# Mutating a nanobody against DNA polymerase III subunit alpha

The target sequence comes from DNA polymerase III subunit alpha: MASDLMLHEGKMVRIVADFIADKPVRTKRGDYMKFGTFLDVEGSFIDTVHFPPSLKQYPLNTAGIYLIEGKVVLDFGCPSIEVSWIGRMPLKPDPRSE

The starting binder is a nanobody (VHH): QVQLVESGGGSVQAGGSLRLSCAASGKISNNFLMGWFRQAPGKEREGVAALIVLNGKTYYADSVKGRFTVSLDNAKNTVYLQMNSLKPEDTALYYCAAIQFGGVYGPIDGRTDYWGQGTQVTVSA

A model of the two together, with the target as the first chain:
């Protein structure tokens, strides 16, 4: 849950959350990344970071509920999830589950 | 540890109905997503329906919206998939899954999802 994220800095976590909004940003190299805002199952906001490799493999542009995996990072005391895998419900097969 | 056993599959003519059951042995806590998936021969497994235990919200693939309903009976520790207006393209092996989420994951050291062995649904024209 979002309330536990600060306890897991540097660790991989899995959450379920409703997609609220994104903010696309260009990197110094000119690639796109996105910051995401989600609402978890308990009603707390969760921030995500989608770097270019992740964003190319898992585009974030459709409303819905997502299963999100990633590493918890703290920037200026604020937790966010650096996304490594994300899938919209109902889930598509996760290649890593094989 | 959760074990899942599906039942209720079978053969039915197009337009018919079936209800699949997924009995869980073990504790289903609020941080589970309960889902139904299916795999037709020669195709990838796809999600059909999902239910979040904590808040009861449900989600469906576009191909089954309005025809399928997922539900949870907490007293029986059982998840159901009611399938109405069945079509031949619904023919597949149907799996129940329990997918754990939330902050208890920590490092991802083992599997946090549980799958049944599947139940066959065949819809004839």
């Amino acid at each position: 849950m979002a309330s536990d994220l600060m306890l897991h800095e540097g660790k991989m976590v899995r959450i379920v959350a409703d997609f609220i909004a994104d903010k696309p940003v260009r990197t110094k190299r000119g690639d796109y990344m996105k910051f995401g805002t989600f609402l978890d199952v308990e009603g707390s906001f969760i921030d995500t970071v989608h770097f270019p490799p992740s964003l190319k493999q898992y585009p974030l542009n459709t409303a819905g509920i997502y299963l999100i995996e990633g590493k918890v990072v703290l920037d200026f005391g604020c937790p966010s999830i650096e996304v490594s895998w994300i899938g919209r419900m109902p889930l598509k097969p996760d290649p890593r589950s094989e | 540890q959760v074990q899942l056993v599906e039942s209720g599959g079978g053969s039915v003519q197009a337009g018919g109905s079936l209800r699949l059951s997924c009995a869980a042995s073990g504790k289903i806590s609020n941080n589970f997503l309960m889902g139904w998936f299916r795999q037709a021969p020669g195709k990838e497994r796809e999600g059909v329906a999902a239910l979040i235990v904590l808040n009861g919200k449900t989600y469906y693939a576009d191909s089954v919206k309005g025809r399928f309903t997922v539900s949870l009976d907490n007293a029986k520790n059982t998840v159901y998939l009611q399938m109405n207006s069945l079509k031949p393209e619904d023919t597949a092996l149907y799996y129940c899954a329990a997918i754990q989420f939330g902050g208890v994951y920590g490092p991802i050291d083992g599997r946090t999802d549980y799958w049944g062995q599947g139940t066959q649904v065949t819809v004839s024209a």

Residues are numbered sequentially along each chain, not by an antibody scheme. None of these binders has been made or assayed; all structures and binding effects are predictions.

The site includes a target strand carrying Met12, Arg14, Ile15 and Val16, along with the target's hydrophobic Val41, Ile65, Met89 and Leu91. The nanobody's CDR3 loop lies along the strand, CDR1 and CDR2 meet hydrophobic side chains, and the framework reaches target Leu91. Each mutant is built on and compared with the current lead, initially the starting design.

## CDR3 and CDR2 around target Arg14 and Val41

The first mutant combines F101L and Y105Q in CDR3. Binder Phe101 rests against target Arg14, Ile15, Val16 and Val41, while binder Tyr105 leans on the same arginine. Predicted affinity is lower, and the starting design stays. The mutant cannot be placed reliably on the target. Removing two aromatic rings may cost packing, but their effects cannot be separated.

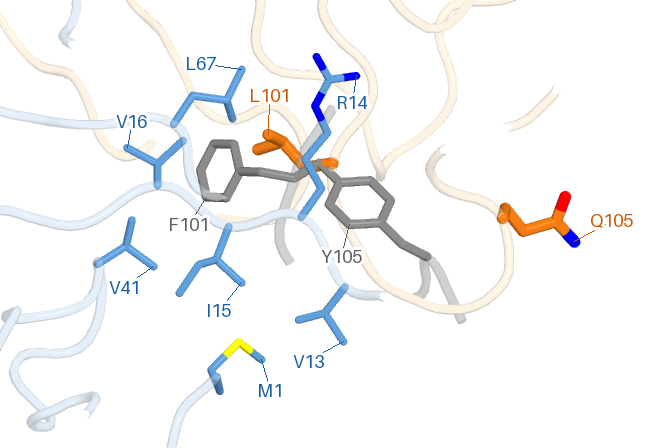
F101L and Y105Q, with old side chains in gray, new ones in orange and target residues, including Arg14, Val16 and Val41, in blue. The close-ups each come from a single predicted structure, whose polar contacts are dashed; only those that persist from model to model count as bonds in the text.

Next, F101L is paired with L54I in CDR2, where Leu54 shares target Val41 with binder Phe101. The pair is predicted to weaken binding greatly and is dropped. Again the model settles on no dependable arrangement. Both mutants lack Phe101, which casts suspicion on that change without isolating it.

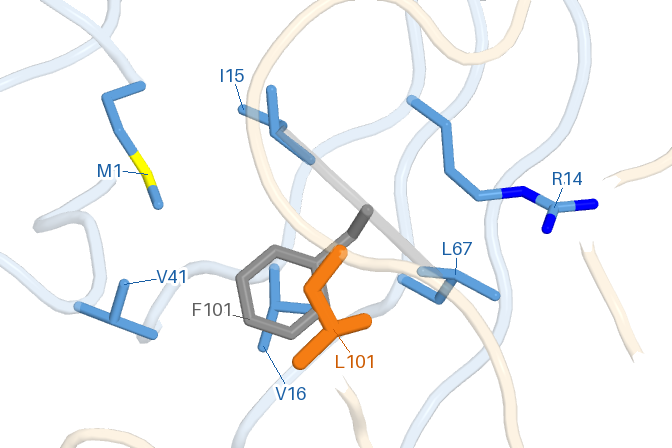
F101L, with the mutant laid onto the earlier design's pose, near target Arg14, Ile15, Val16 and Val41.

D109T replaces a CDR3 aspartate that has no lasting contact with the target. The modelled interface improves, and this mutant becomes the current lead. Thr109 makes no consistent contact either, although binder Ile99 now lies against target Arg14. The effect may be indirect, through the loop's shape or charge.

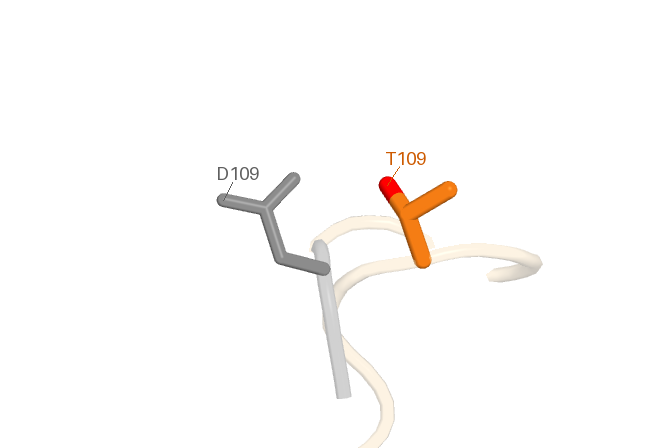
D109T, with no target residue close enough to be drawn.

R111I changes a CDR3 arginine that only grazes target Arg96. Predicted affinity is lower, so Arg111 stays. The isoleucine just brushes target Arg14, and binder Ile52 loses its contact with target Val16. Such marginal contacts at position 111 do little to explain the result.

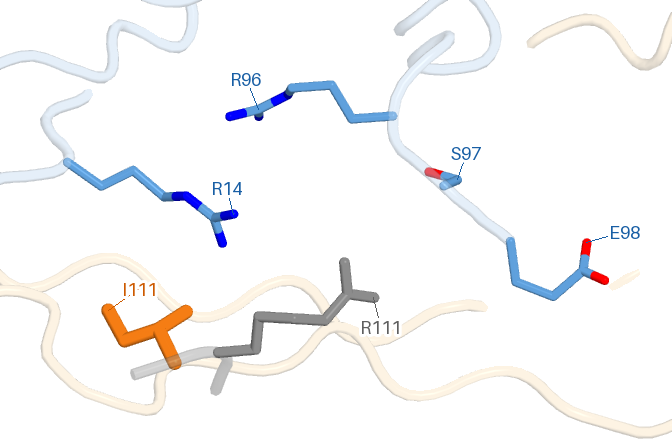
R111I beside target Arg14, Arg96, Ser97 and Glu98.

## CDR2 at target Ile65 and Met89

Binder Tyr59 lies against target Ile65 and Met89, and Y59L swaps its ring for a branched aliphatic chain. The modelled interface deteriorates sharply, and the mutation is discarded. No reliable binding geometry emerges. Leucine is hydrophobic too, so this patch may need the reach and broad face of a ring.

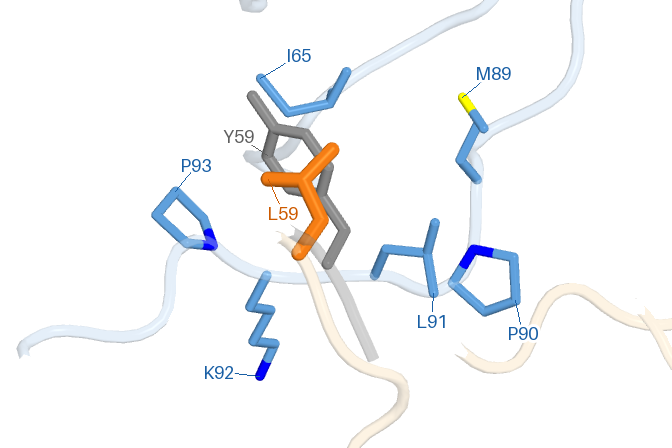
Y59L near target Ile65, Met89, Pro90 and Leu91.

## The middle of CDR3

V104G and G106K come together. Binder Val104 contacts target His8 and Lys11, whereas binder Gly106 has no regular partner. The pair is predicted to strengthen binding, and both join D109T in the current lead.

The nanobody shifts on the target. Its Gly104 backbone hydrogen-bonds to target Asp40, while its Lys106 only skims target His8 and Val13. The unmutated binder Tyr105 gains packing against target Ile46 and hydrogen bonds to the backbone of target Asp47 and Pro79. Glycine permits unusual backbone angles, so relocating it may let the loop seat this tyrosine, though neither mutation can be credited alone.

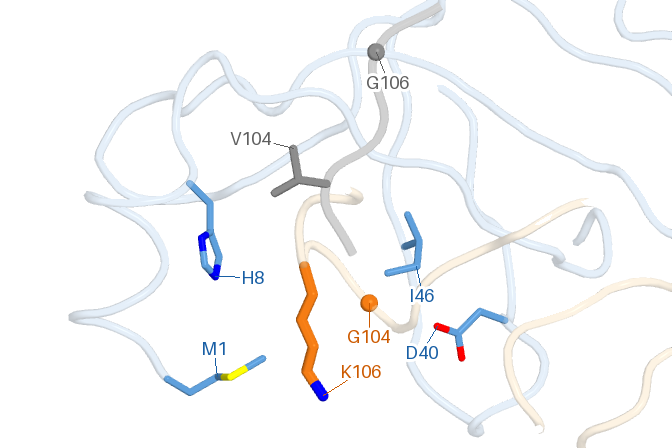
V104G and G106K, with the old binder laid onto the new pose, near target His8, Asp40 and Ile46.

Y105M replaces that tyrosine, which now nestles among target Ile46, Pro79, Ser80 and Ile81 while bonding to the target backbone. Predicted affinity is far lower, and Tyr105 is kept. The binder moves, and its methionine lies against target Met1, Asp4 and Leu5, with a backbone hydrogen bond to target His8. Binder Gly104 also lets go of target Asp40. A flexible chain with neither ring nor hydroxyl apparently cannot hold the tyrosine's place.

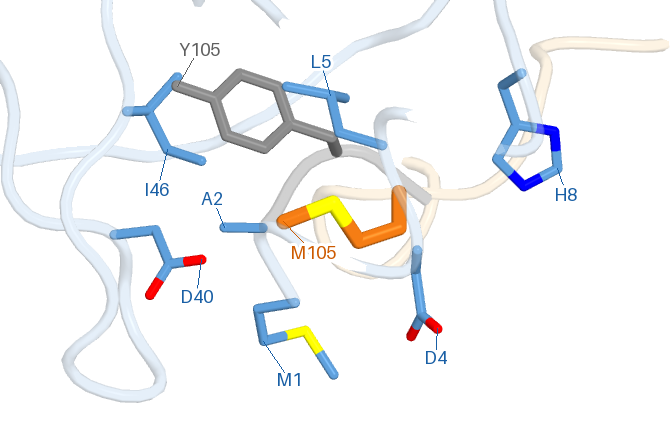
Y105M with target Met1, Asp4, Leu5, His8 and Ile46.

P107Y puts a large aromatic residue where binder Pro107 touches target His8 and Lys11. This is predicted to weaken binding severely, so the proline remains. In a shifted pose, Tyr107 contacts target Leu5, His8, Val13 and Ile15, but binder Tyr105 loses target Ile46 and Asp47. Binder Arg111 gains a salt bridge to target Glu69 while approaching the like-charged target Arg14. Added bulk, or the loss of proline's rigidity, probably rearranges the loop.

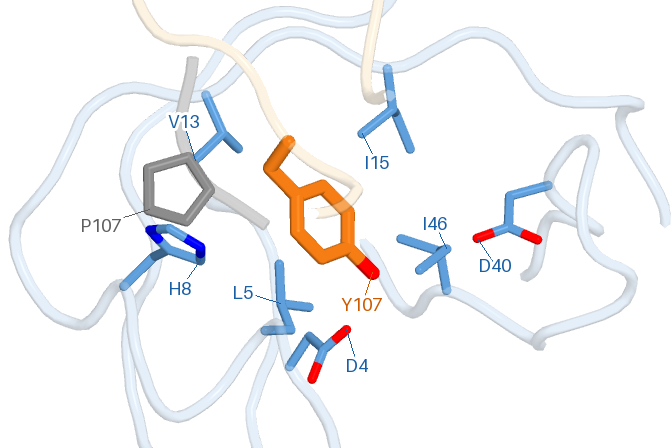
P107Y among target Leu5, His8, Val13 and Ile15.

## The edges of the site near target Arg14 and Val41

Q100R alters a CDR3 glutamine whose backbone hydrogen-bonds to target Arg14. Predicted affinity is higher, and the mutation enters the current lead. Arg100 itself has only a glancing contact with that arginine, and binder Ile99 no longer lies against it. In the framework, Arg45 gains a salt bridge with target Asp94. The local contacts offer no clear reason for the gain.

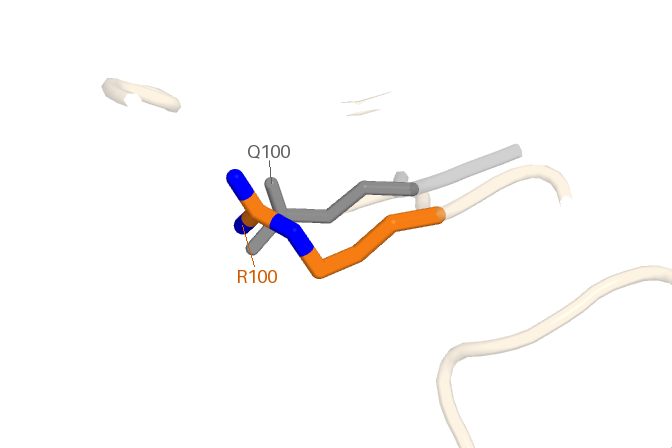
Q100R, with no target residue near enough to be shown.

L54I now appears alone, at the CDR2 leucine that touches target Val41. Predicted affinity is essentially unchanged, and the current lead keeps Leu54. Isoleucine covers the same valine, suggesting that either isomer fits and that F101L was the likelier problem in the earlier pair. The bridge from binder Arg45 to target Asp94 disappears here at no evident cost, so its loss alone explains little.

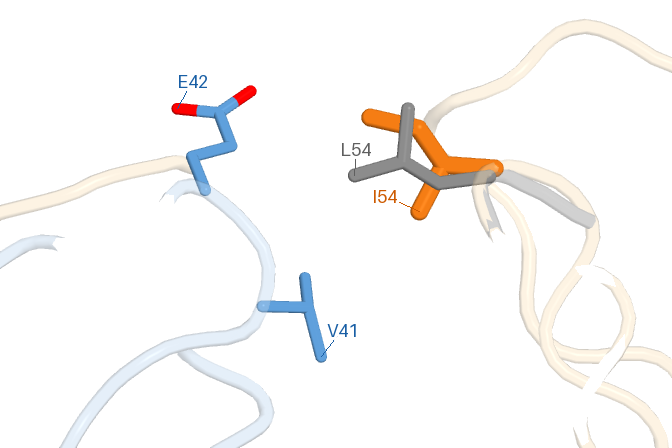
L54I next to target Val41 and Glu42.

## CDR3 at target Ile46 and Pro79

Y105F removes only the hydroxyl from binder Tyr105, which sits against target Ile46 and Pro79 to Ile81 and bonds to the backbone of target Asp47 and Pro79. The modelled interface deteriorates greatly, and the tyrosine stays. Phenylalanine preserves the packing and even adds target Val72, but the hydrogen bonds vanish. Binder Ala50 also leaves target Pro90. The likely lesson is that the hydroxyl anchors the ring to the target backbone in a way that packing cannot replace.

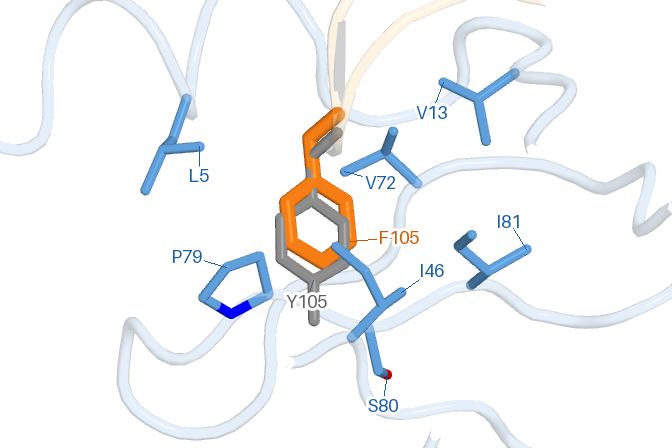
Y105F among target Ile46, Val72, Pro79, Ser80 and Ile81.

## The CDR3 flank at target Arg14 and Arg96

Binder Thr112 both touches and hydrogen-bonds to target Arg14, and T112F makes it large and nonpolar. Predicted affinity is much lower, leaving the current lead in place. Phe112 contacts target Val13, Arg14 and Glu69 without the hydrogen bond, and binder Phe101 loses its contact with that arginine. A small polar side chain seems better suited to this charged neighbour.

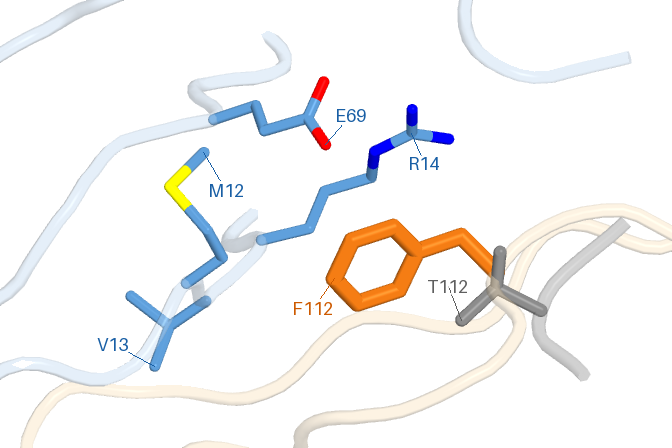
T112F with target Met12, Val13, Arg14 and Glu69.

D113Q neutralizes binder Asp113, which forms salt bridges with target Arg14 and Arg96. The mutation is predicted to weaken binding and is not kept. Glutamine instead touches and hydrogen-bonds to target Ser97, while binder Thr112 loses its bond to target Arg14. A neutral hydrogen bond probably cannot make up for an acid between two arginines.

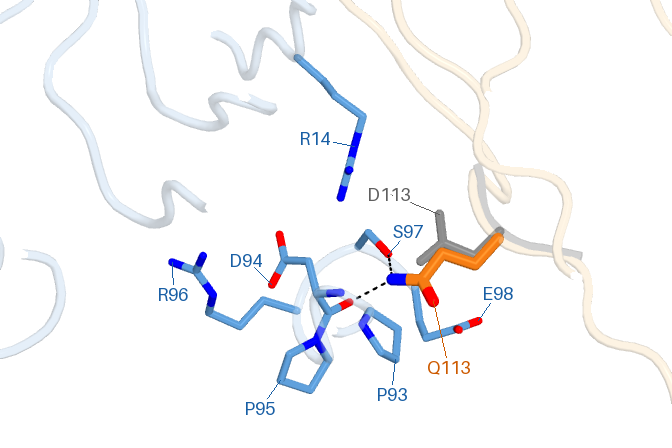
D113Q near target Arg14, Arg96 and Ser97.

D113Y exchanges the same bridging aspartate for an aromatic residue. Predicted affinity is lower, so Asp113 remains. The tyrosine lies against target Arg14, Asp94 and Ser97 and hydrogen-bonds to that Asp94. Both replacements find new partners yet give up the salt bridges, which points to negative charge as the useful feature.

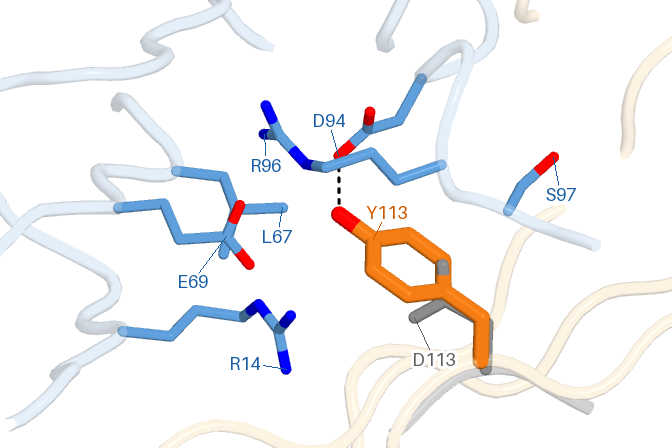
D113Y near target Arg14, Asp94, Arg96 and Ser97.

I108V and T112V are made together. Binder Ile108 pairs its backbone with that of target Met12 and contacts target Val13 and Arg14, while binder Thr112 hydrogen-bonds to the same arginine. The modelled interface deteriorates badly, and neither mutation is retained. The pose changes, leaving Val108 scarcely in reach of target Arg14 and Val112 without a stable partner. Shortening one side chain and removing the other's hydroxyl may loosen CDR3 from the strand, but the share of each is unknown.

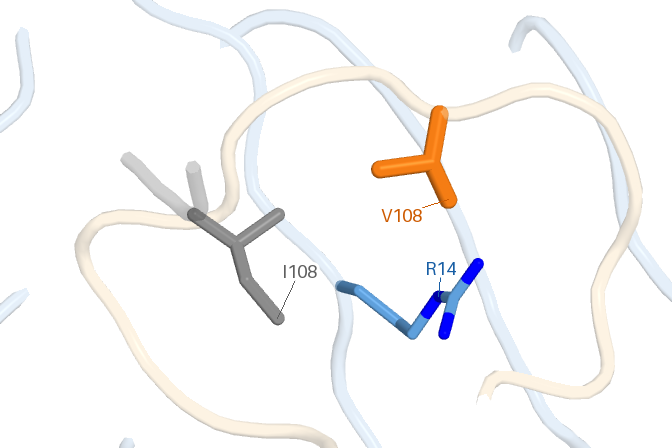
I108V, with the old binder laid onto the new pose, beside target Arg14.

## Tyrosines in CDR2 and CDR3

Y59T and Y105N substitute small polar residues for two binder tyrosines. Tyr59 covers target Ile65 and Met89, and Tyr105 occupies its hydrogen-bonded niche by target Ile46 and Pro79. Together they are predicted to weaken binding greatly, and the current lead stands. Thr59 still reaches both partners, whereas Asn105 moves to target Asp4 and Leu5. The resemblance to Y105M suggests that vacating the niche contributes, although Y59T may also carry a cost.

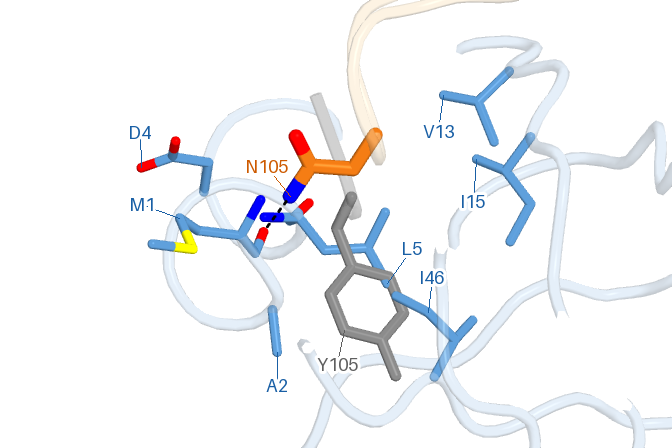
Y105N with target Asp4, Leu5, Val13 and Ile46.

## The whole interface

The best design carries V104G, G106K, D109T and Q100R. Its predicted affinity is far higher than that of the starting nanobody, and its interface is modelled with confidence.

Its sequence is: QVQLVESGGGSVQAGGSLRLSCAASGKISNNFLMGWFRQAPGKEREGVAALIVLNGKTYYADSVKGRFTVSLDNAKNTVYLQMNSLKPEDTALYYCAAIRFGGGYKPITGRTDYWGQGTQVTVSA

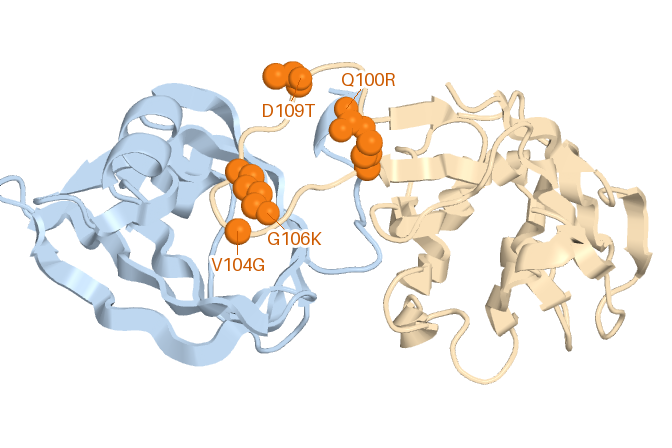
The final complex, with the target in pale blue, the binder in pale orange and side chains that differ from the start as orange spheres.

The predictions favor a CDR3 that follows the target strand, with backbone hydrogen bonds from binder Gly102 to target Arg14 and from binder Ile108 to target Met12. They favor tyrosine at binder position 105, packed against target Ile46 and bonded to the backbone of target Asp47 and Pro79. Around it, the preferred loop has Gly104 and Lys106 as a pair and keeps Pro107.

Near target Arg14, the models prefer a small hydrogen-bonding residue at binder position 112 and an acid at 113 that also reaches target Arg96. Binder Phe101 and Ile108 appear worth keeping for their packing, though neither is mutated alone. In CDR2, tyrosine is favored at 59 over target Ile65 and Met89, while 54 accepts leucine or isoleucine. The framework completes the modelled interface along target Leu91, Lys92 and Asp94.

The predictions argue against removing the hydroxyl at binder position 105, neutralizing 113, shrinking 59 or placing aromatic bulk at 107 or 112, even when new contacts appear. The predicted gains come from CDR3 positions beside these anchors, with the anchoring side chains left intact.